Engineer: The target is a rhodanese domain-containing protein from Psychroflexus.
Target sequence: MEILKNKILKPFVNISIASFLLVSCNFGNSQIEIVTSDEMEYLILADSVQLIDVRSFEDFQNKHIKGAQSIVFDSDFEENIQLLDKTKPVAVYCRTGRRSKECSQILKDQGFTKIYELKGGLEKWEYQDLLIESNTDVEN
Starting nanobody sequence: EVQLVESGGGQVETGGSLRLSCQASGSIFNAFFLAWFRQRPGKEREFVATILRSNGETTYGSSVKGRFTISRDNAKSTVYLQMNSLKPEDTAVYYCYASRNGVKSWGQGTQVTVSS

Predicted complex (target, then binder):
Amino acid sequence: MEILKNKILKPFVNISIASFLLVSCNFGNSQIEIVTSDEMEYLILADSVQLIDVRSFEDFQNKHIKGAQSIVFDSDFEENIQLLDKTKPVAVYCRTGRRSKECSQILKDQGFTKIYELKGGLEKWEYQDLLIESNTDVEN
Amino acid sequence: EVQLVESGGGQVETGGSLRLSCQASGSIFNAFFLAWFRQRPGKEREFVATILRSNGETTYGSSVKGRFTISRDNAKSTVYLQMNSLKPEDTAVYYCYASRNGVKSWGQGTQVTVSS
């Protein structure tokens, strides 16, 4: 339901009410779920998530999970996540998983109803063929 | 080493049905999910269906939802794809898929041809 009071939430009324009434039947803090590489591969494969990479844009360009959007965890993060569809699940990863916890809490506070965190971040990602290494044409 | 072996493909008329089988050997049957993919002529390989090991929950691609059913038989280590109301655009090579701990396994594929 209700998100904390920050300036982005001043039209407070309109975001929470419209989206959440359909989902409130078992709404709870379990809406943030930590997932393994196998579980995340399933979510990507089934097209079940909006996948976001919250690392720096340089790290994203160097190497990222196929299908990820770059939404850097910086001072603009709360503004930039407003472009996502809050009624659809979001999956978030960073390098080690530590900053993803903060990102997940912000996503929850901003009205996202289902958030998945990749356990261990990109460092523990097991599906190497799903990694895109952009920026180096020698890389292939 | 893991192995997935599809069977049950063939030729069928529009509106007909086929049941594909995928027998898994080794530990791959215990993957978090098992899936079917297909590759239609001139197209990239596309998702068809999944089934979760833990609770049997299923997910379908939009073009097959309502016509195809994925199921699993744990005693036989087998995943099925029941394909009903087949259309010419369902003509494809169908692949069984599983993954576990970073290792992906594909079956060899089975051809399904739906004639008008």
């Amino acid at each position: 339901m209700e998100i904390l009071k920050n300036k982005i939430l001043k039209p407070f009324v309109n975001i929470s009410i419209a989206s959440f009434l359909l989902v409130s039947c078992n709404f709870g803090n379990s809406q943030i779920e930590i997932v393994t590489s196998d579980e995340m591969e399933y979510l990507i494969l089934a097209d079940s998530v909006q996948l976001i990479d919250v690392r720096s844009f340089e790290d994203f360009q160097n190497k990222h999970i196929k299908g990820a959007q770059s939404i850097v965890f910086d001072s603009d993060f709360e503004e930039n996540i407003q472009l996502l569809d809050k009624t659809k699940p979001v999956a978030v990863y960073c390098r080690t998983g530590r900053r993803s916890k903060e990102c997940s809490q912000i996503l929850k506070d901003q009205g996202f109803t289902k958030i998945y965190e990749l356990k261990g971040g990109l460092e523990k990602w097991e599906y190497q063929d799903l990694l895109i290494e952009s920026n180096t044409d020698v890389e292939n | 080493e893991v192995q997935l072996v599809e069977s049950g493909g063939g030729q069928v008329e529009t509106g007909g049905s086929l049941r594909l089988s995928c027998q898994a050997s080794g530990s791959i049957f215990n993957a978090f999910f098992l899936a079917w993919f297909r590759q239609r002529p001139g197209k990239e390989r596309e998702f068809v269906a999944t089934i979760l090991r833990s609770n049997g929950e299923t997910t379908y691609g939009s073009s097959v939802k309502g016509r195809f059913t994925i199921s699993r038989d744990n005693a036989k280590s087998t995943v099925y794809l029941q394909m009903n109301s087949l259309k010419p655009e369902d003509t494809a090579v169908y692949y069984c898929y599983a993954s576990r701990n970073g290792v992906k396994s594909w079956g060899q594929g089975t051809q399904v041809t739906v004639s008008s």
Structures and binding outcomes here are both computed, not measured: each label rests on interface scores taken from predicted structures.

The first variant carries Phe32→Ala, Leu52→Tyr, Tyr97→Lys and Lys104→Arg, numbered sequentially along the nanobody. In the baseline, Phe32 in CDR1 packs against the target's Glu39 and Tyr42, and Leu52 in CDR2 also rests on Tyr42. In CDR3, Tyr97 hydrogen-bonds to Glu41 and packs on Leu45, while Lys104 forms a salt bridge with Asp129 and packs on it and Tyr127. How does it fare?

Analyst: Predicted affinity is far lower, so the baseline stays as it is. The model no longer places the nanobody with confidence, which leaves no new contacts to read. Ala32 is much smaller than Phe and probably gives up greasy contact, but four changes arrive together and none can be blamed alone.

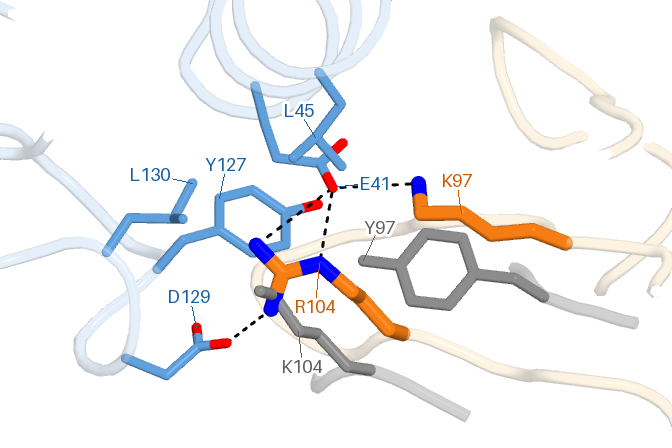
Close-up of Lys104→Arg and Tyr97→Lys, with old side chains gray, new ones orange and target residues Glu41, Leu45, Tyr127, Asp129 and Leu130 blue. In every panel, a dashed line is a polar contact in that particular model; a bond that most other predictions lack is treated as absent in the text.

Engineer: Next, Thr50→Ile, Tyr97→Trp, Asn101→Tyr and Val103→Pro. Thr50 in CDR2 packs on Tyr42 of the target. In CDR3, Tyr97 has its contacts with Glu41 and Leu45, Asn101 gives a backbone hydrogen bond to Asp38, and Val103 only grazes Tyr127.

Analyst: This variant is far inferior by the score, and the baseline is kept. Its binding pose is too uncertain to show what replaces the old contacts. Proline stiffens a backbone, so Pro103 may disturb a loop that relies on backbone hydrogen bonds. That is an inference, and the other three changes could matter as much.

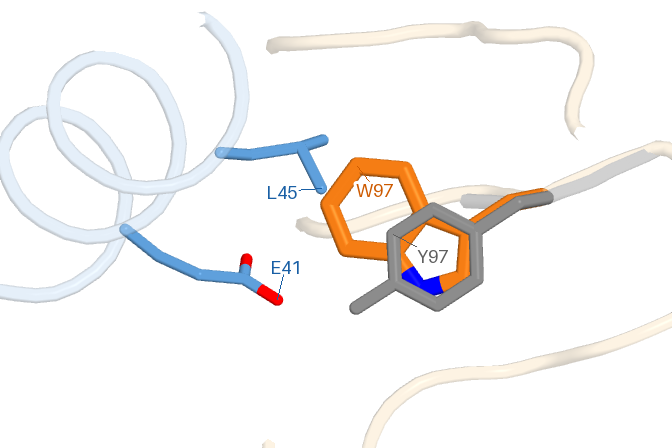
Close-up of Tyr97→Trp, with the variant laid onto the earlier design's pose and target residues Glu41 and Leu45 drawn.

Engineer: What about a pair: Thr50→Trp in CDR2 and Ser99→Ala in CDR3? Thr50 packs on Tyr42, and Ser99 hydrogen-bonds to Glu41 while packing on Tyr127.

Analyst: It is expected to be a much weaker binder, and neither change is carried forward. Again the model offers no trustworthy pose. Alanine has no hydroxyl, so the hydrogen bond from side chain 99 to Glu41 is probably lost. Trp50 is also far bulkier than Thr, and the pair cannot be separated.

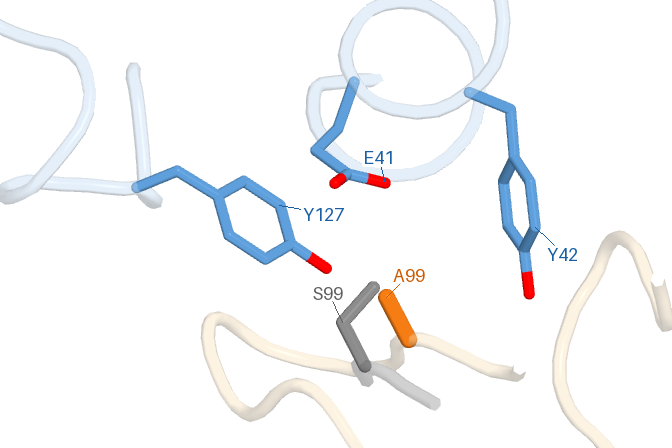
Close-up of Ser99→Ala, with target residues Glu41, Tyr42 and Tyr127 drawn.

Engineer: Now four changes in CDR3: Arg100→Tyr, Asn101→Gly, Val103→Ser and Lys104→Arg. Arg100 makes a backbone hydrogen bond to Tyr127 and Asn101 makes one to Asp38. Val103 grazes Tyr127, and Lys104 pairs with Asp129 beside Tyr127.

Analyst: The variant is a poorer predicted binder, though the drop is smaller than the earlier ones. The baseline holds. Here the pose can be read, and it shifts. Tyr100 now has only slight contact with Asp38 and Tyr127, Gly101 keeps its backbone bond to Asp38, and Ser103 still grazes Tyr127. Arg104 bridges both Glu41 and Asp129 and packs on Tyr127, Asp129 and Leu130. Those added contacts don't explain a lower score; the lost backbone bond at position 100 may contribute.

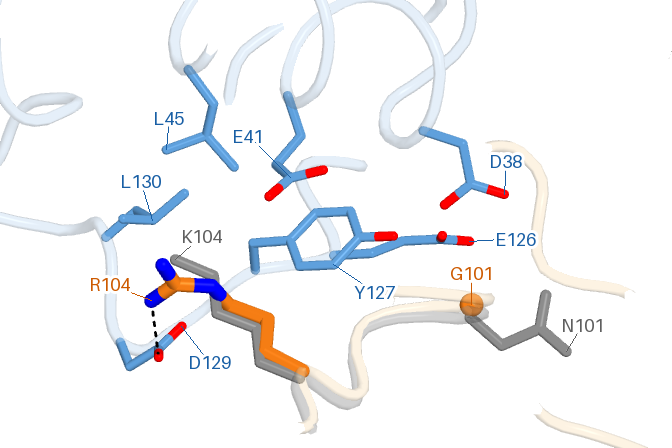
Close-up of Lys104→Arg and Asn101→Gly, with the old binder laid onto the new pose and target residues Asp38, Glu41, Leu45, Glu126, Tyr127, Asp129 and Leu130 drawn.

Engineer: Consider Thr59→Ile in CDR2 with Gly102→Tyr in CDR3. Thr59 hydrogen-bonds to Tyr42, and Gly102 offers a backbone hydrogen bond to Tyr127.

Analyst: Together they are predicted to be strongly harmful, so both are dropped. No reliable contacts can be listed for the variant. Isoleucine's side chain cannot hydrogen-bond, so the link to Tyr42 is likely gone. Tyr102 also adds a large ring where glycine has no side chain, and either change might be responsible.

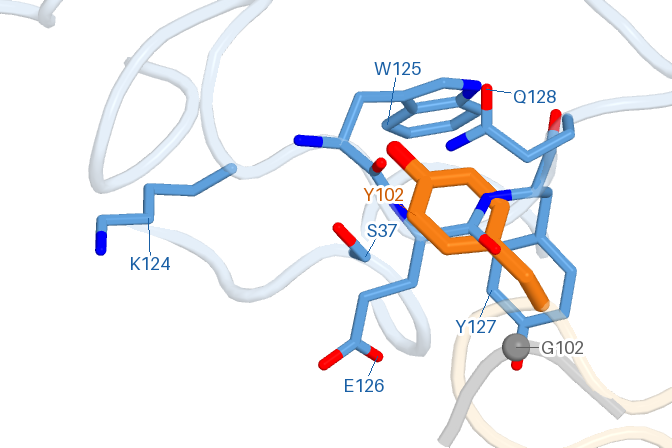
Close-up of Gly102→Tyr, with the variant laid onto the earlier design's pose and target residues Ser37, Lys124, Trp125, Glu126, Tyr127 and Gln128 drawn.

Engineer: The next variant combines Phe32→Leu with Asn101→Gly, Val103→Thr and Lys104→Arg. Phe32 packs on Glu39 and Tyr42, Asn101 reaches Asp38 through its backbone, Val103 grazes Tyr127, and Lys104 holds Asp129 and packs on Tyr127.

Analyst: Predicted affinity falls a long way, and the baseline is unchanged. The pose is not dependable enough to compare contacts. Leu32 stays greasy but loses the aromatic ring that faces Tyr42, which may count against it. Arg104 keeps the positive charge, so charge loss at that position is not the explanation.

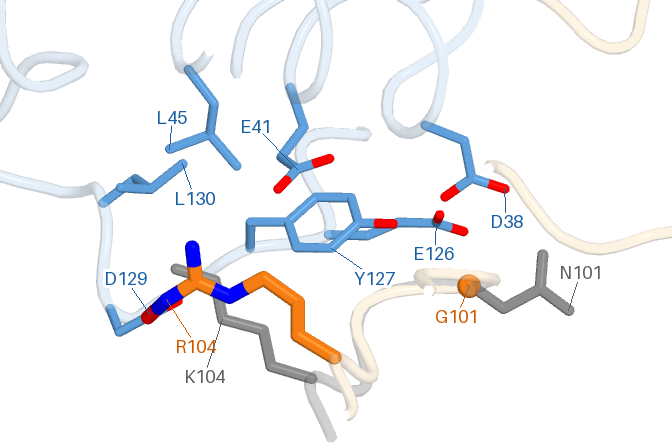
Close-up of Lys104→Arg and Asn101→Gly, with target residues Asp38, Glu41, Leu45, Glu126, Tyr127, Asp129 and Leu130 drawn.

Engineer: Then Leu52→Arg, Tyr97→Asn, Ser99→Thr and Arg100→Lys. Leu52 packs on Tyr42; Tyr97 touches Glu41 and Leu45; Ser99 bonds to Glu41 and packs on Tyr127; Arg100 uses its backbone to reach Tyr127.

Analyst: By the score it is much inferior, and nothing carries over. The model cannot settle on a binding pose. Asn97 is smaller than Tyr and has no ring, so contact with Leu45 probably shrinks. Thr99 keeps a hydroxyl and Lys100 keeps a positive charge, yet neither feature rescues the combination.

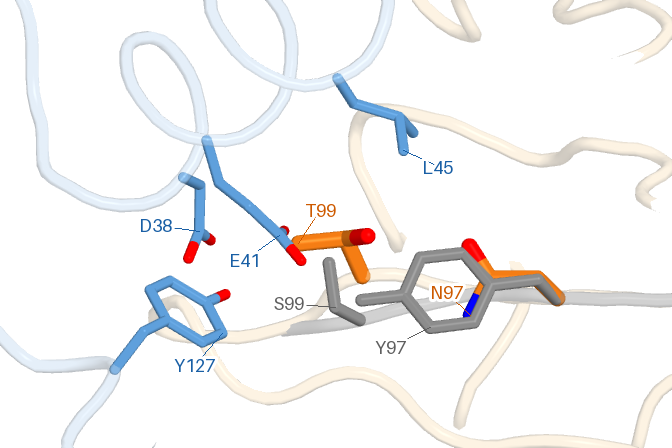
Close-up of Ser99→Thr and Tyr97→Asn, with the variant laid onto the earlier design's pose and target residues Asp38, Glu41, Leu45 and Tyr127 drawn.

Engineer: Two changes this time: Phe32→Leu and Ser99→Lys. Phe32 covers Glu39 and Tyr42, and Ser99 sits against Glu41 and Tyr127. Does a positive charge near Glu41 help?

Analyst: Not in this pairing, which is expected to bind much more weakly. The baseline remains. Without a confident pose, there is no sign of whether Lys99 meets Glu41 at all. Lysine is much longer than serine, so it may not fit the same space, but Leu32 is an equally open suspect.

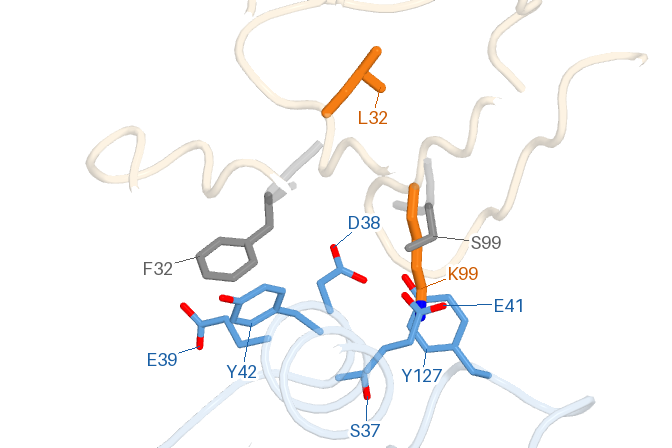
Close-up of Ser99→Lys and Phe32→Leu, with the variant laid onto the earlier design's pose and target residues Ser37, Asp38, Glu39, Glu41, Tyr42 and Tyr127 drawn.

Engineer: Next come Thr59→Asp, Ser99→Pro, Asn101→Ser and Lys104→Tyr. The old residues give hydrogen bonds from Thr59 to Tyr42 and Ser99 to Glu41, a backbone bond from Asn101 to Asp38, and the Lys104 salt bridge to Asp129.

Analyst: The variant is a far poorer predicted binder and is set aside. Its contacts cannot be assigned with any confidence. Proline's side chain cannot hydrogen-bond, so Pro99 probably loses the link to Glu41. How much the other three changes add is unknown.

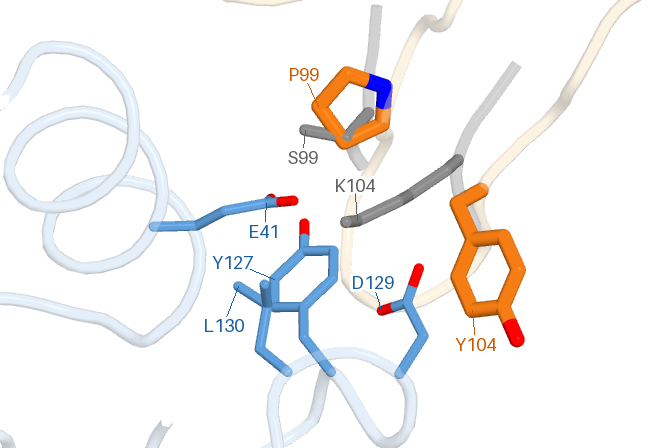
Close-up of Lys104→Tyr and Ser99→Pro, with target residues Glu41, Tyr127, Asp129 and Leu130 drawn.

Engineer: What of Phe32→Asn, Phe33→Tyr, Ser99→Arg and Asn101→Arg? Phe32 packs on Glu39 and Tyr42. Its CDR1 neighbor Phe33 packs on Glu41, Tyr42 and Leu45. Ser99 bonds to Glu41, and Asn101 bonds to Asp38 by its backbone.

Analyst: The set is predicted to be severely harmful, leaving the baseline in place. No well-defined interface emerges. Asn32 is polar and lacks a ring, a likely poor swap for Phe against Tyr42. The two arginines add positive charge near acidic residues, but that alone does not save the variant.

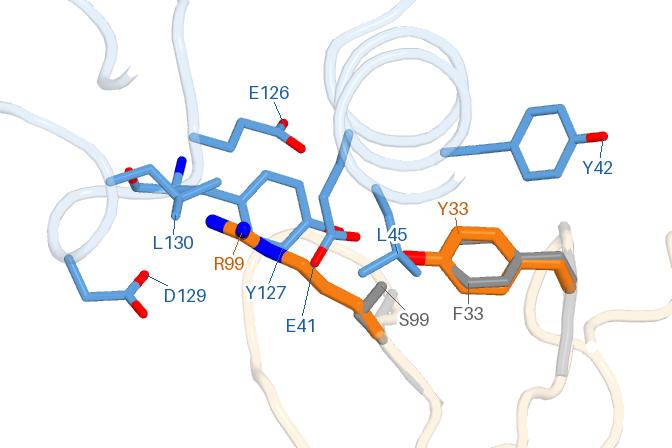
Close-up of Phe33→Tyr and Ser99→Arg, with the variant laid onto the earlier design's pose and target residues Glu41, Tyr42, Leu45, Glu126, Tyr127, Asp129 and Leu130 drawn.

Engineer: Now Phe33→Met with Asn101→Asp. Phe33 lies on Glu41, Tyr42 and Leu45, and Asn101 makes its backbone bond to Asp38.

Analyst: Predicted affinity is much lower, and both changes are discarded. The new pose is unresolved. Asp101 brings a negative charge close to the target's Asp38, and like charges repel, which is a plausible cost. Met33 changes at the same time, so the blame stays shared.

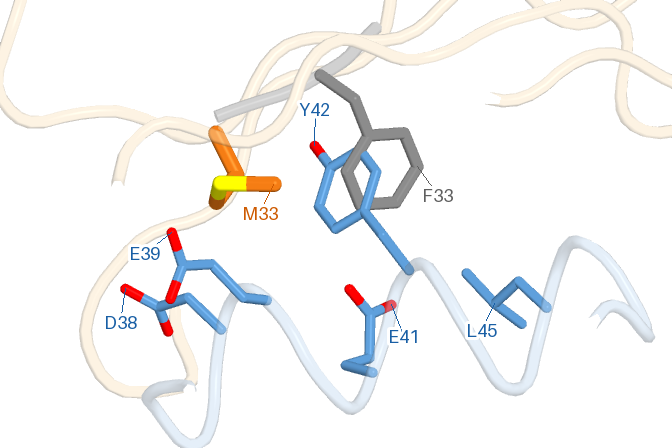
Close-up of Phe33→Met, with target residues Asp38, Glu39, Glu41, Tyr42 and Leu45 drawn.

Engineer: Suppose Phe33→Met is paired with Gly102→Ser instead. Gly102 gives the backbone bond to Tyr127.

Analyst: The result is again far inferior by the score, and the baseline survives. The model still cannot commit to a pose. Methionine is greasy but not aromatic, so it may replace Phe33 poorly. Two failures with Met33 are suggestive, but each has a companion change, so the case is not isolated.

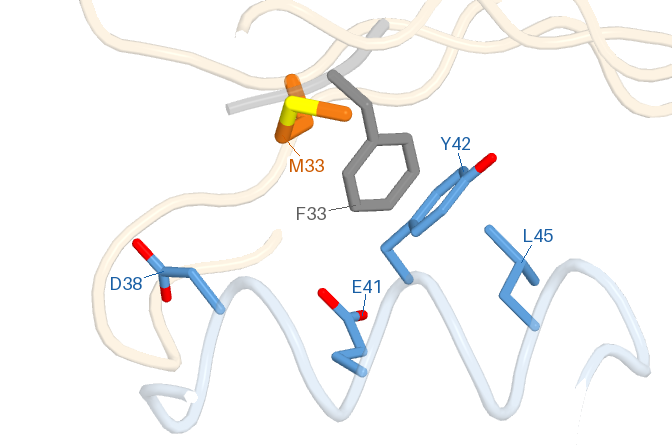
Close-up of Phe33→Met, with the variant laid onto the earlier design's pose and target residues Asp38, Glu41, Tyr42 and Leu45 drawn.

Engineer: And Phe32→Leu with Lys104→Ile? Phe32 packs on Glu39 and Tyr42; Lys104 has the salt bridge to Asp129 and packs on Tyr127.

Analyst: It is expected to be a far weaker binder, so neither change is adopted. No dependable contacts remain to inspect. Leu32 once more lacks the ring of Phe, a possible cost. Ile104 also gives up a charge, but the data do not show which change matters more.

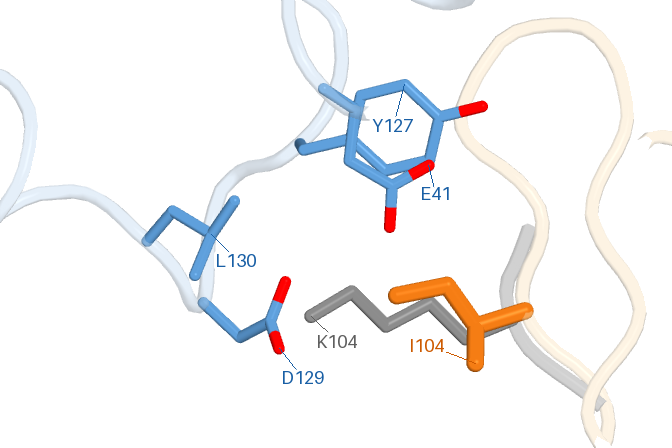
Close-up of Lys104→Ile, with the variant laid onto the earlier design's pose and target residues Glu41, Tyr127, Asp129 and Leu130 drawn.

Engineer: Next, Phe33→Asp, Leu52→Phe, Tyr97→Trp and Lys104→Glu. Phe33 packs on Glu41, Tyr42 and Leu45, Leu52 on Tyr42, and Tyr97 on Leu45 with a bond to Glu41. Lys104 pairs with Asp129.

Analyst: This variant is a drastically poorer predicted binder, and the baseline stands. Its placement is too doubtful to interpret. Asp33 and Glu104 put negative charges near the target's Glu41 and Asp129, so repulsion is a reasonable inference. The aromatic changes at 52 and 97 are not tested separately.

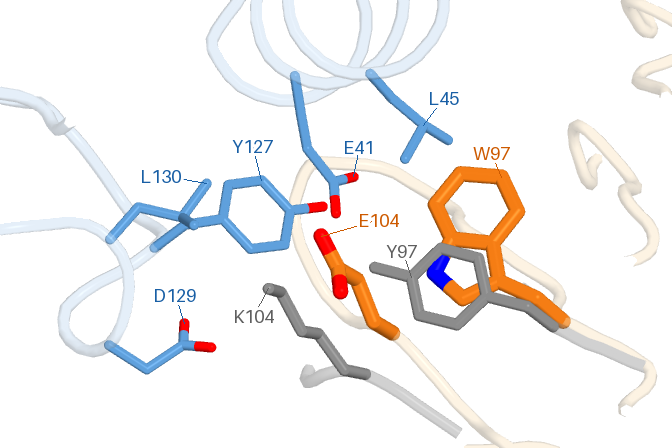
Close-up of Lys104→Glu and Tyr97→Trp, with the variant laid onto the earlier design's pose and target residues Glu41, Leu45, Tyr127, Asp129 and Leu130 drawn.

Engineer: Take Asn30→Asp and Leu34→Phe in CDR1, with Asn101→Lys and Lys104→Arg in CDR3. Residues 30 and 34 have no steady contact with the target. Asn101 bonds to Asp38 through its backbone, and Lys104 holds Asp129.

Analyst: The variant is a better predicted binder and becomes the new baseline. Lys101 now makes backbone hydrogen bonds to both Asp38 and Tyr127. Arg104 bridges Glu41 and Asp129 and packs on Tyr127 and Leu130. Arginine's positive charge suits those two acids, but Arg104 also appears in variants that score lower, so it cannot take the credit alone. Asp30 and Phe34 still lack steady contact, and their part is unexplained.

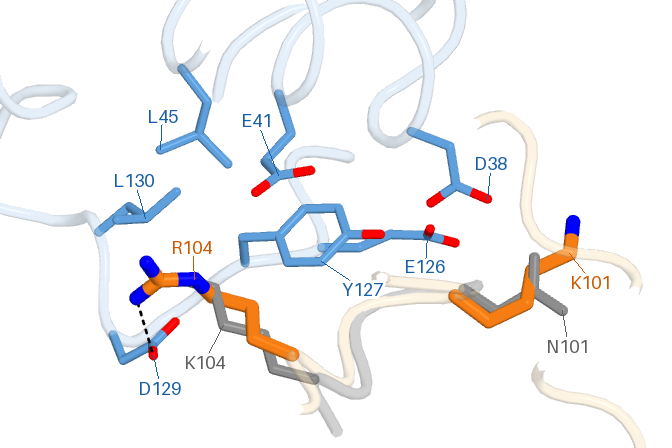
Close-up of Lys104→Arg and Asn101→Lys, with target residues Asp38, Glu41, Leu45, Glu126, Tyr127, Asp129 and Leu130 drawn.

Engineer: From this new baseline, try Leu52→Val and Arg104→Leu. Leu52 packs on Tyr42. Arg104 has both salt bridges and packs on Tyr127 and Leu130. Is giving up that charge affordable?

Analyst: By the predictions, yes: the variant is superior by the score and is the baseline from here on. Val52 still packs on Tyr42, and Leu104 packs on Tyr127, Asp129 and Leu130. Thr59 gains a hydrogen bond to Tyr42 and packing on Ala46, while the backbone bonds from Lys101 to Asp38 and Gly102 to Tyr127 disappear. Greasy Leu104 probably suits Tyr127 and Leu130 well enough to offset the lost salt bridges, though Val52 may share the credit.

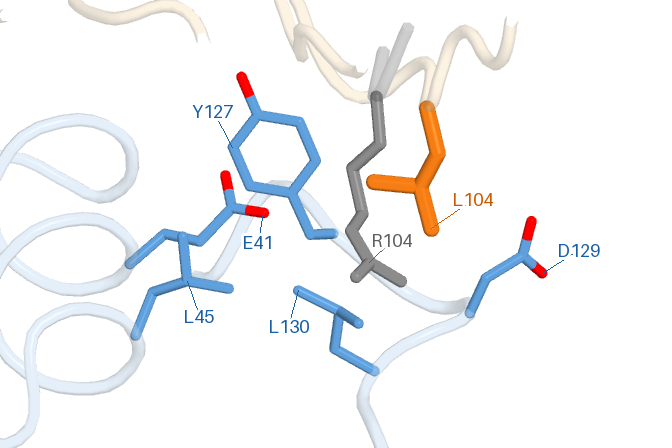
Close-up of Arg104→Leu, with target residues Glu41, Leu45, Tyr127, Asp129 and Leu130 drawn.

Engineer: On that baseline, consider Phe32→Thr, Phe33→Ser, Gly102→Ser and Leu104→Ile. Phe32 now packs on Asp38, Glu39 and Tyr42, and Phe33 on Glu41, Tyr42 and Leu45. Gly102 lightly meets Glu126 and Tyr127, and Leu104 packs on Tyr127, Asp129 and Leu130.

Analyst: Predicted affinity drops sharply, so the baseline is retained. The variant has no pose worth reading closely. Thr32 and Ser33 replace two large aromatic side chains with small polar ones, which probably strips greasy contact from Tyr42 and Leu45. The effects of Ser102 and Ile104 stay hidden within the group.

Engineer: What about Val52→Leu, Arg100→Leu, Gly102→Pro and Leu104→Arg? Val52 packs on Tyr42, Arg100 bonds to Tyr127 by its backbone, Gly102 has its light contacts, and Leu104 covers Tyr127, Asp129 and Leu130.

Analyst: The combination is predicted to be very harmful, and none of it is kept. The interface is not confidently modelled. Leu52 and Arg104 both occur together in the previous baseline, so they are less obvious suspects than Leu100 and Pro102. Proline is rigid where glycine is flexible, which may upset the loop.

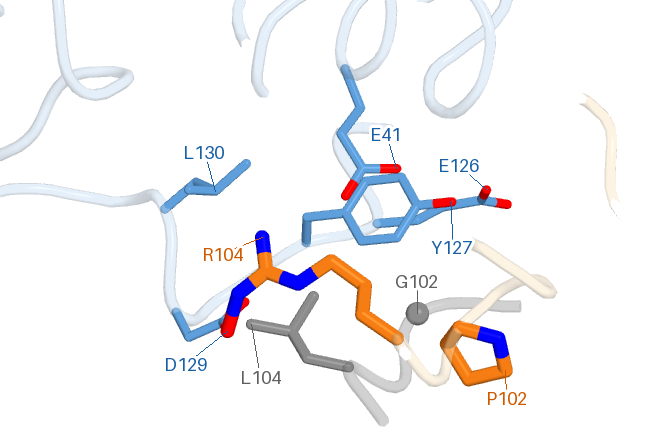
Close-up of Leu104→Arg and Gly102→Pro, with target residues Glu41, Glu126, Tyr127, Asp129 and Leu130 drawn.

Engineer: Which design is the best overall, and what does it contain?

Analyst: It is the variant with Val52 and Leu104, built on the one with Asp30, Phe34 and Lys101. It is a far better predicted binder than the starting nanobody, though its modelled interface earns only moderate confidence.
Best design sequence: EVQLVESGGGQVETGGSLRLSCQASGSIFDAFFFAWFRQRPGKEREFVATIVRSNGETTYGSSVKGRFTISRDNAKSTVYLQMNSLKPEDTAVYYCYASRKGVLSWGQGTQVTVSS

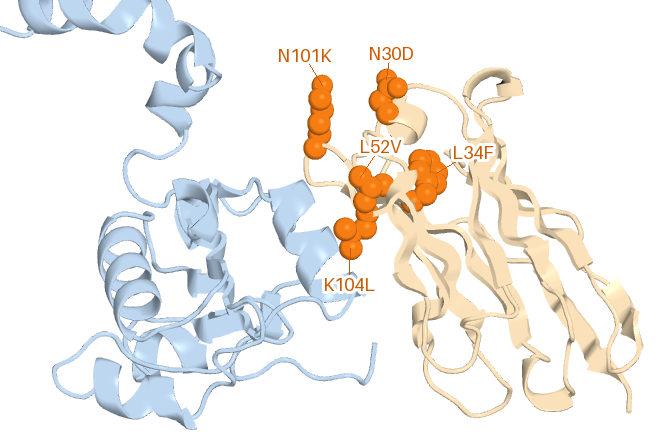
The whole final complex, with the target pale blue, the binder pale orange and the side chains that differ from the start shown as orange spheres.

Engineer: So what does this target want from a binder?

Analyst: The predictions favor a greasy, aromatic CDR1. Phe32 and Phe33 cover the target's Tyr42, with Phe33 also reaching Leu45, and every variant that replaces either one scores far lower. Each also carries other changes, so this is a strong hint rather than proof.

In CDR2, a small greasy residue at 52 suits Tyr42: Val is in the best design, and Leu serves the earlier baselines. Thr50 and Thr59 are best left alone, since the variants that change them all do badly, always in company.

In CDR3, the predictions favor keeping Tyr97 and Ser99, which both hydrogen-bond to Glu41. Arg100 and Gly102 also look worth keeping, the first for its backbone bond to Tyr127. Position 101 accepts Lys in the best design, while Gly, Tyr, Ser, Arg and Asp all appear in lower-scoring sets. Position 104 depends on context: Lys and Arg can pair with Asp129, yet Leu, packing on Tyr127 and Leu130, is in the best design.

What to avoid is added negative charge facing Glu41, Asp38 or Asp129, small or polar substitutes for the CDR1 aromatics, and proline in CDR3. Positive charge near the acids is no guarantee either, as the Lys99 and Arg99 variants show. Because most changes are tested in groups, single changes at these positions would be the clearest next test.